Supplementary note: sequential substitutions in a minibinder against the flagellar protein FliT from Vibrio

The target was the flagellar protein FliT from Vibrio, which may be represented here by a single domain. Target sequence: MNQQELTKLLAFYQRALNERSVENIERSVNLLQKHLPAVDQTAEENLDVLAKLKQVHLEATLFIQNERDLVKAEMDSLGNNRARDFAYQKTQLSR

The binder was an 88-residue minibinder. Starting sequence: MSDENLSPEERIEKLDREEEELVEQLEKIVEEVKKSGKKSAIITLILLGILVIKQLILIMRGGSPESEKRLARLIKLTKELLEEIENQ

Computed backbone of the complex, before any changes:
Amino acid sequence: MNQQELTKLLAFYQRALNERSVENIERSVNLLQKHLPAVDQTAEENLDVLAKLKQVHLEATLFIQNERDLVKAEMDSLGNNRARDFAYQKTQLSR
Amino acid sequence: MSDENLSPEERIEKLDREEEELVEQLEKIVEEVKKSGKKSAIITLILLGILVIKQLILIMRGGSPESEKRLARLIKLTKELLEEIENQ
């Protein structure tokens, strides 16, 4: 992956974050996992794009962590309301 | 790879083993950064964060005990690497 291709992936990832799209964030990180190991982090042409990628990635991580925490709180609430006395578990609450 | 004959359960196990192998490789790289310096750390930090995001997404979707353990290991590795970078 050259610097231009890495810059395009950065733009896609930034857009995925701006849209708060978990699906597109997942697509972005899967592409990054595949291609980042081949990127030369010592090449001066890559330093700026890698620094920007680090920043976008940190912001995306905070967003996904918050999303996980919201899902966990929802699941804990469902479990606390679980119907050991009632079969009222509502499958429509997740998703 | 030509693993198209695997059952869904076997595909999940294969993917889990592959992620665990990557975590082990990143652990070795973090140890090397601790010994040699930090000039090649930015890709390692981003890869650690990528795996954190993937484990978080897996956990959101029901996850497994392995995903939660792997997340904890990745967070520890990320903190260790960040501390090493800050000591310079």

All structures described below were modelled, and every effect on binding is a computed estimate of the interface, not a laboratory measurement.

Trial 1 combined two substitutions in the binder's second helix, L to E at position 45 and M to D at position 60. The variant was predicted to lose affinity for the target, and the starting design was kept as the working design. L45 had rested against the target's K54, and E45 formed a salt bridge with that lysine instead. M60 had lain across the target's E67, R68 and V71, whereas D60 kept only R68, through a salt bridge. Binder I53 also lost its contact with the target's I25. Both new charges found a partner, so the likely cost was the nonpolar contact given up, particularly the broad coverage by M60.

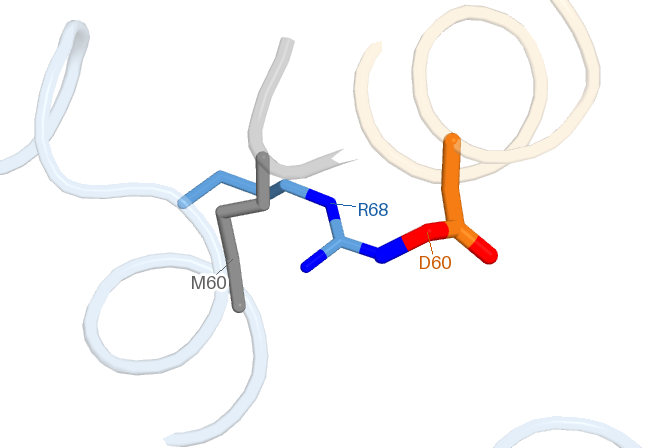
Close-up of M60D near the target's R68, with the old side chain in gray, the new one in orange and the target in blue; the old binder is laid onto the new pose. The close-ups each come from a single predicted structure, whose polar contacts are dashed; the text counts only contacts that most of the models share.

Trial 2 paired I to D at position 53 with I to L at position 57, both in the second helix. Together they appeared to impair predicted binding severely, and the working design stayed as it was. I53 had been buried among the target's I25, V29, H57, A60 and T61. D53 hydrogen-bonded to H57 and T61 but touched only T61 and I64 otherwise. L57 exchanged V22 for I64 while keeping E26. Nearby, binder I50 lost its backbone hydrogen bond to H57 and its packing there. A charged side chain in a largely nonpolar pocket is a plausible cause, though the pair does not separate the two effects.

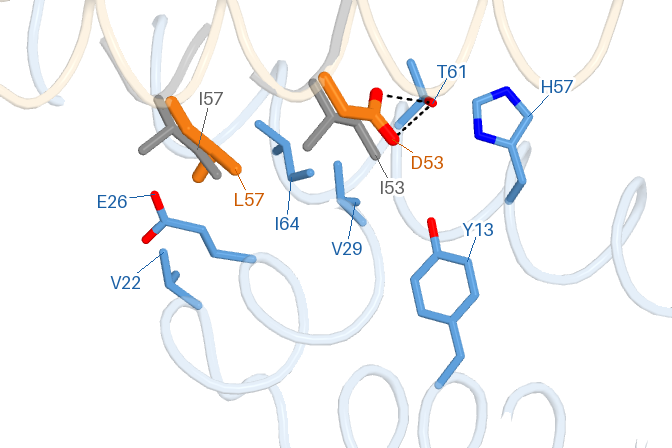
Close-up of I53D and I57L, with the target's Y13, V22, E26, V29, H57, T61 and I64.

Trial 3 introduced I to P at position 46 and I to Y at position 59, again in the second helix. The pair was predicted to be strongly detrimental to binding relative to the working design, which was retained. I46 had packed against the target's L36, L53, K54 and H57, and P46 kept only L36. At the start of the same helix, S40 and I42 lost their backbone hydrogen bonds to the target's Q41. Y59, by contrast, held on to R68 and added K72 and M75. Proline fits poorly inside a helix, which may account for the losses around position 46; the extra contacts of the tyrosine did not make up for them.

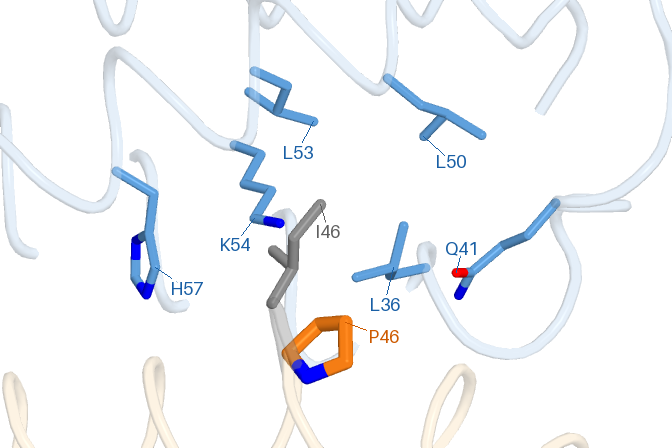
Close-up of I46P, with the target's L36, Q41, L50, L53, K54 and H57.

Trial 4 joined I to V at position 42, near the start of the second helix, with K to S at position 54, further along it. The interface with the target was predicted to bind worse, and the working design did not change. I42 had made a backbone hydrogen bond to the target's Q41 and packed on Q41, L50 and K54; V42 retained only slight contact with Q41 and L50. The binder's K54 had hydrogen-bonded to the target's Q33, and S54 was left with marginal contact to V29 and Q33. Both new side chains were smaller, and reduced reach probably contributed.

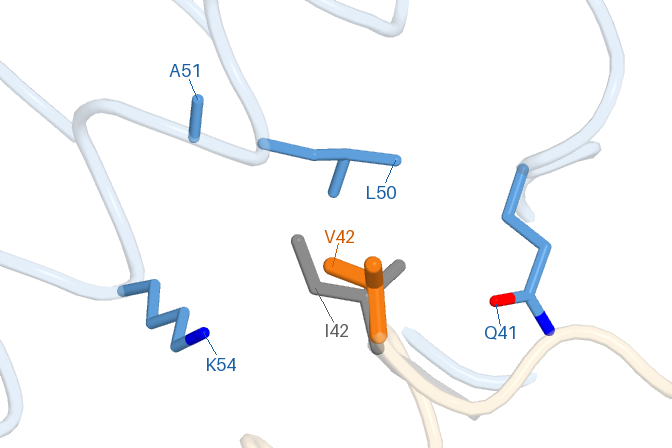
Close-up of I42V, with the target's Q41, L50, A51 and K54.

Trial 5 tested I to V at position 42 again, now with I to Q at position 57. The predicted interaction between the target and this variant suffered heavily, and the substitutions were not kept. In the working design, I57 packed on the target's V22 and E26, while I42 sat against Q41, L50 and K54. The model did not place the variant reliably, so its new contacts cannot be read. Putting a polar amide where a nonpolar side chain had met V22 may have been unfavorable, but the contacts cannot confirm this.

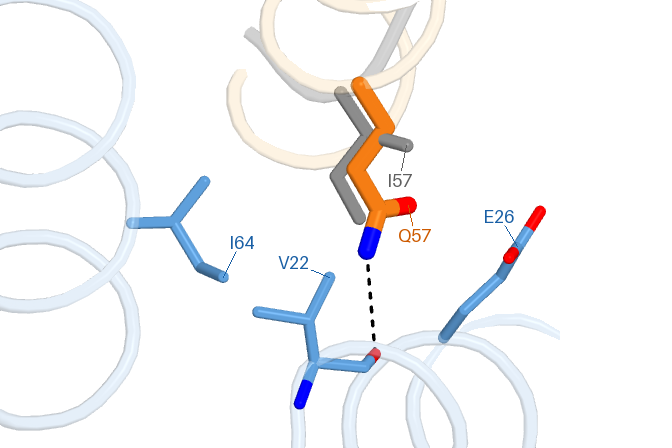
Close-up of I57Q, with the target's V22, E26 and I64.

Trial 6 changed K to E at position 28 in the first helix and L to I at position 77 in the third. The two substitutions seemed not to matter for predicted binding, and the working design was left unchanged. Neither K28 nor L77 had made a lasting contact with the target, and neither replacement made one. Even the reversal of charge at position 28 had no target residue close by to act on, which fits the neutral result.

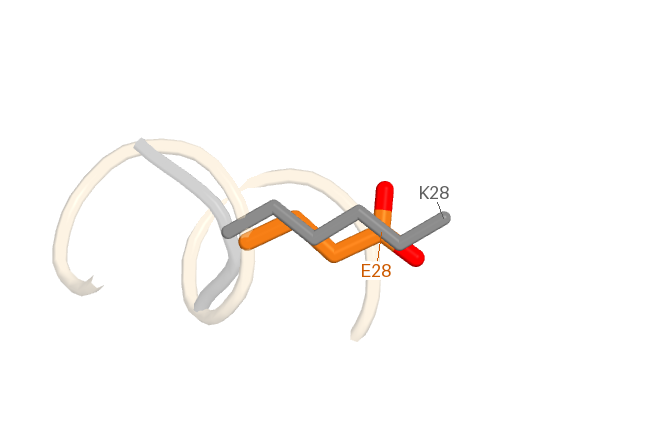
Close-up of K28E, where no target residue is close enough to be drawn.

Trial 7 replaced S with G at position 40, in the loop before the second helix, and I with A at position 59, within that helix. The variant was predicted to keep about the affinity of the working design, which was not replaced. S40 had both packed on the target's Q41 and hydrogen-bonded to it through its backbone; G40 kept the hydrogen bond, which needs no side chain. A59 still touched R68. Elsewhere, binder I57 gained I64 and M60 gained V22. The small changes at both positions were apparently tolerated.

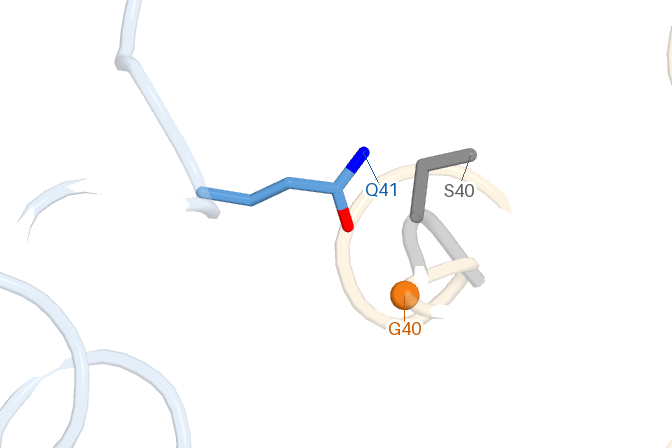
Close-up of S40G, with the target's Q41.

Trial 8 carried I to N at position 57 and R to Y at position 61, one helical turn apart in the second helix. The pair appeared to impair predicted binding severely, and the working design was retained. I57 had packed on the target's V22 and E26, and R61 had formed a salt bridge with the same E26. The variant's pose was too uncertain to show what replaced these contacts. The chemistry suggests a double loss, of a nonpolar surface and of the positive charge facing E26, but the separate contributions are unknown.

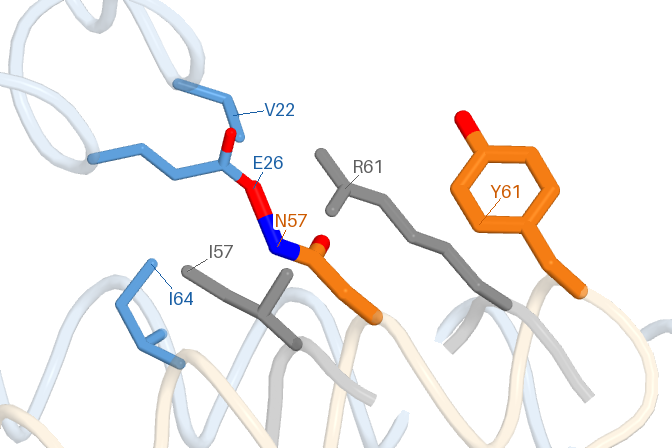
Close-up of I57N and R61Y, with the target's V22, E26 and I64.

Trial 9 set M to E at position 60 beside R to P at position 61. Relative to the working design, the combination was predicted to be strongly detrimental to binding, and it was not adopted. M60 had covered the target's E67, R68 and V71, while R61 had paired with E26. Once more the model gave no dependable placement for the variant. E60 would bring a negative charge to a site that includes the acidic E67, and P61 has no charge to offer E26 and tends to disturb a helix. Either could have contributed.

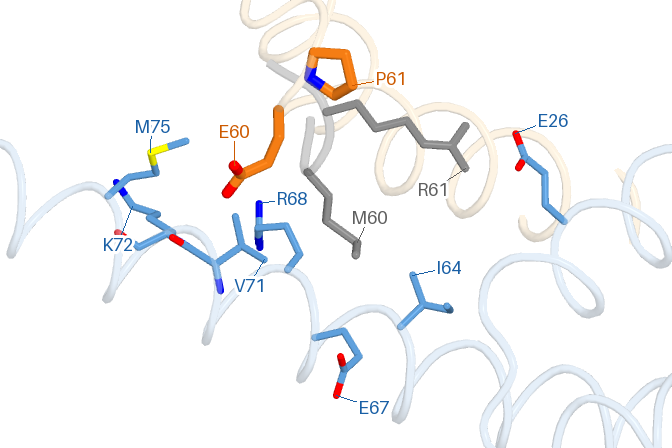
Close-up of M60E and R61P laid onto the earlier design's pose, with the target's E26, I64, E67, R68, V71, K72 and M75.

Trial 10 brought together I to V at position 53 and M to D at position 60. The interface with the target was predicted to bind far worse, so the working design stood. V53 kept the target's V29, H57 and T61 but lost I25 and A60. D60 made only marginal contact with R68 and V71, without the salt bridge modelled in trial 1. Binder I50 also lost Q33, although binder K54 gained V29. A shorter side chain at position 53 and a charged one at position 60 both left less nonpolar contact, a likely shared cause.

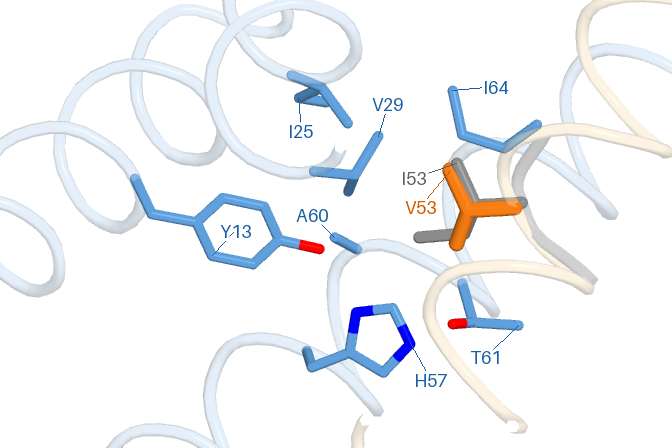
Close-up of I53V, with the target's Y13, I25, V29, H57, A60, T61 and I64.

Trial 11 placed Y at position 42 in place of I, and L at position 52 in place of V. The predicted interaction between the target and the variant suffered, and the working design remained in place. Y42 preserved the backbone hydrogen bond to the target's Q41 and packed on L50, A51 and K54, so it lost little contact of its own. Position 52 lay at the edge, with slight contact to T61 before and after. The binder's K54, however, lost its hydrogen bond to the target's Q33. The contacts offer only this partial explanation.

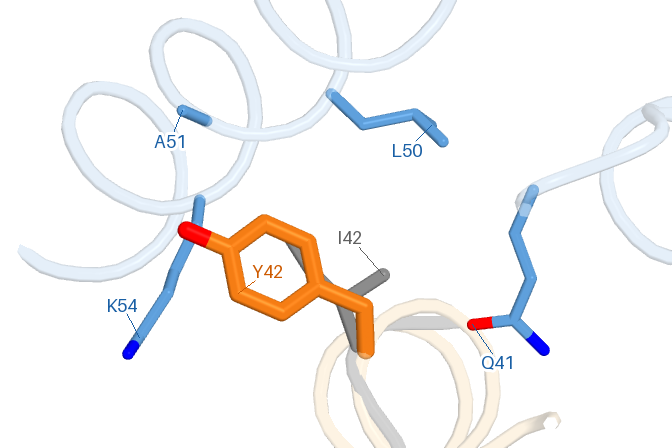
Close-up of I42Y, with the target's Q41, L50, A51 and K54.

Trial 12 combined A to S at position 41, in the loop, with I to L at position 46, in the second helix. The two substitutions seemed to help predicted binding, and the variant became the new working design. S41, like A41, only grazed the target's Q41. L46 kept L36, L53 and K54 but gave up H57. Binder K54 gained the target's V29, and I57 gained I64, while the backbone hydrogen bonds from S40 and I43 to Q41 disappeared. With contacts both won and lost, the list does not clearly explain the gain, and neither substitution can be credited alone.

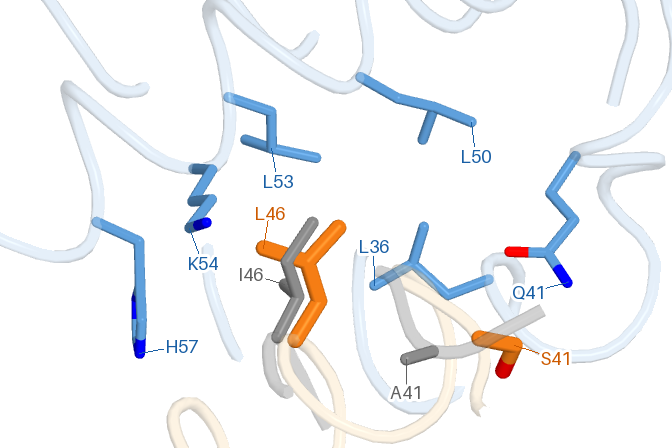
Close-up of I46L and A41S, with the target's L36, Q41, L50, L53, K54 and H57.

Trial 13, built on that design, changed S to A at position 40 and returned position 46 from L to I. The variant was predicted to keep about the affinity of the working design, which was not replaced. Position 40 now had no lasting contact with the target, with either side chain. I46 packed on the same L36, L53 and K54 as L46 had. Binder I59 gained R68, and I42 lost its packing on Q41. Nearly unchanged contacts at the two positions agree with the neutral outcome.

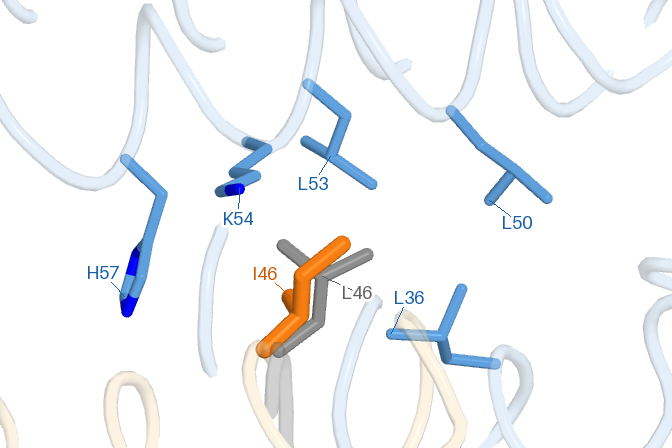
Close-up of L46I, with the target's L36, L50, L53, K54 and H57.

Trial 14 substituted I to S at position 42 and I to L at position 57. The pair appeared to improve predicted binding, and both changes were carried into the working design. S42 kept the backbone hydrogen bond to the target's Q41 but no longer packed on Q41 or L50. L57 held E26 and I64 and released V22. Binder I43 gained a backbone hydrogen bond to Q41, whereas binder K54 lost its contacts with V29, N30 and Q33. A serine may suit the polar surroundings of Q41, but the contacts do not settle which substitution mattered.

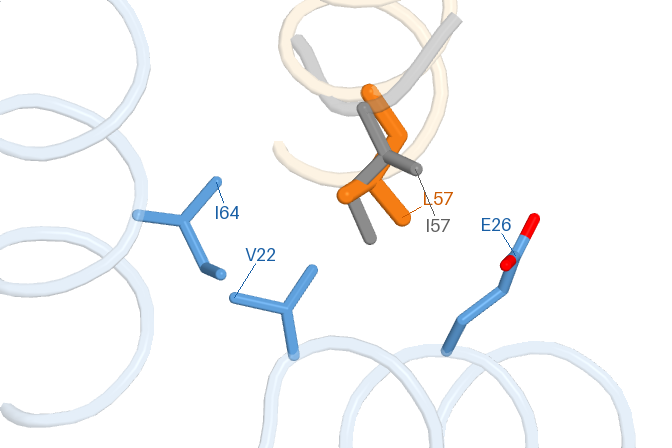
Close-up of I57L, with the target's V22, E26 and I64.

Trial 15 took this updated design and changed E to D at position 13, in the first helix, and L to I at position 46. The pair was predicted to be strongly detrimental to binding relative to the working design, which was kept. Position 13 made no lasting contact with the target before or after, and its charge was unchanged. L46 had packed on the target's L53 and K54; I46 kept both and added L36. The listed contacts therefore do not explain so large a drop.

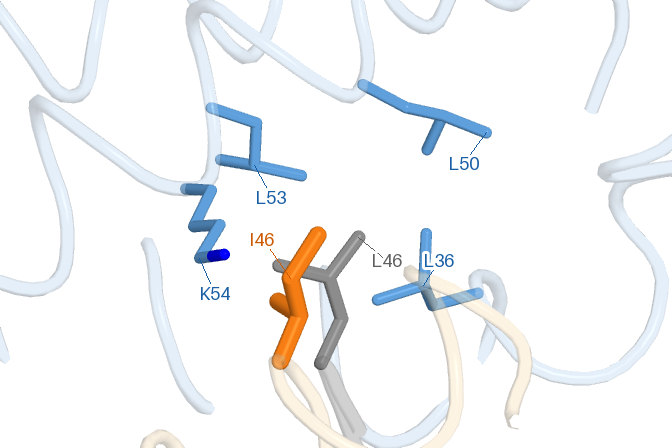
Close-up of L46I, with the target's L36, L50, L53 and K54.

Trial 16 again set I in place of L at position 46, this time with M to I at position 60. The interface with the target was predicted to bind far worse, and the working design was unchanged. I46 once more added L36 to L53 and K54. I60 packed on the target's E67 and R68, just as M60 had. Isoleucine is nonpolar like methionine but shaped differently, and the contacts give no clear reason for the loss.

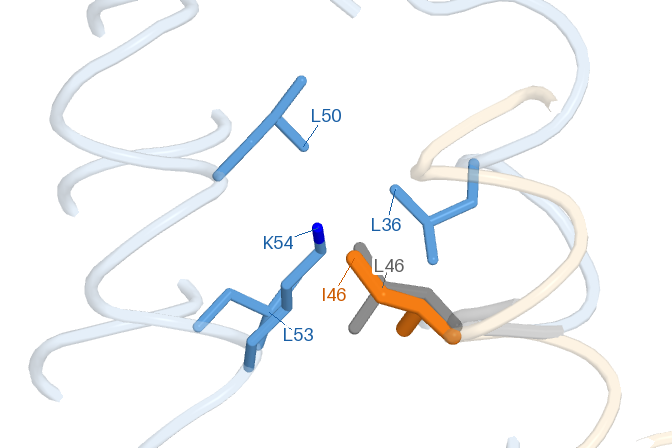
Close-up of L46I, with the target's L36, L50, L53 and K54.

Trial 17 returned position 42 from S to I and position 46 from L to I. The predicted interaction between the target and the variant suffered heavily, and neither reversal was accepted. I42 kept the backbone hydrogen bond to the target's Q41 and added packing on L50 and K54, while I46 gained L36 and H57. Binder S41 and K54 also gained hydrogen bonds, to Q41 and Q33. More contacts thus accompanied a much poorer prediction, which the contact list cannot explain.

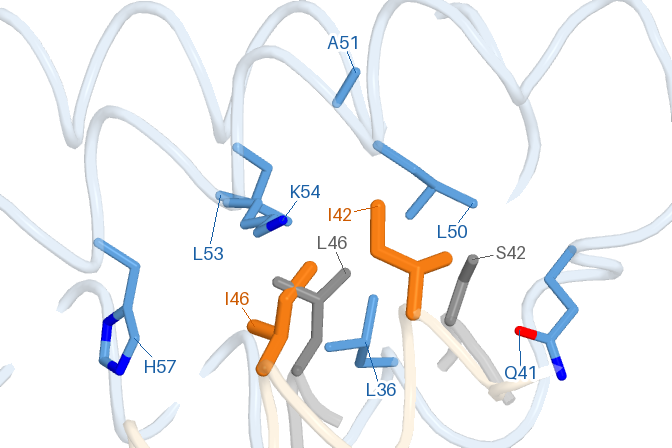
Close-up of L46I and S42I, with the target's L36, Q41, L50, A51, L53, K54 and H57.

The best design overall was the one reached in trial 14, which differed from the start by A41S, I42S, I46L and I57L and was predicted to bind far better than the starting design. Its sequence: MSDENLSPEERIEKLDREEEELVEQLEKIVEEVKKSGKKSSSITLLLLGILVIKQLLLIMRGGSPESEKRLARLIKLTKELLEEIENQ

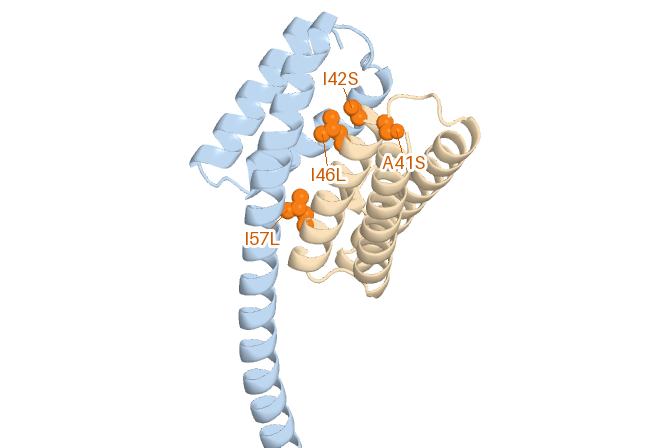
The whole final complex, with the target in pale blue, the binder in pale orange and the side chains that differ from the start as orange spheres.

Taken together, the predictions favor a binder whose second helix presents a nonpolar face to FliT. Position 53 calls for a full-sized nonpolar side chain: I53 reached the target's V29, H57, A60, T61 and I64, and both D and V there featured in much poorer pairs. Position 57 favors a nonpolar residue beside E26 and I64. Leucine belonged to one improved pair, though also to a poor one with I53D, while the polar Q and N appeared only in poor pairs. M60 is best kept, since D, E and I all accompanied losses, and R61 is worth keeping for its salt bridge with E26. I43, L47, I50 and L56 supplied further nonpolar contacts but were never varied.

Near the target's Q41, the backbone hydrogen bonds leave more freedom in the side chain. Serine at position 42 was part of an improved pair, whereas V and Y fell in weaker ones. Position 40 tolerated G and A. At position 46, leucine is the safer choice: isoleucine was neutral in one pair but accompanied large losses in three others on the later design, and proline also came with a large loss.

The predictions advise against acids at positions 45, 53 and 60, even where they find a polar partner, and against proline within the second helix. Because every trial changed two residues, these preferences remain provisional. Contact counts alone are also a poor guide, as several variants gained contacts and were still predicted to bind far worse.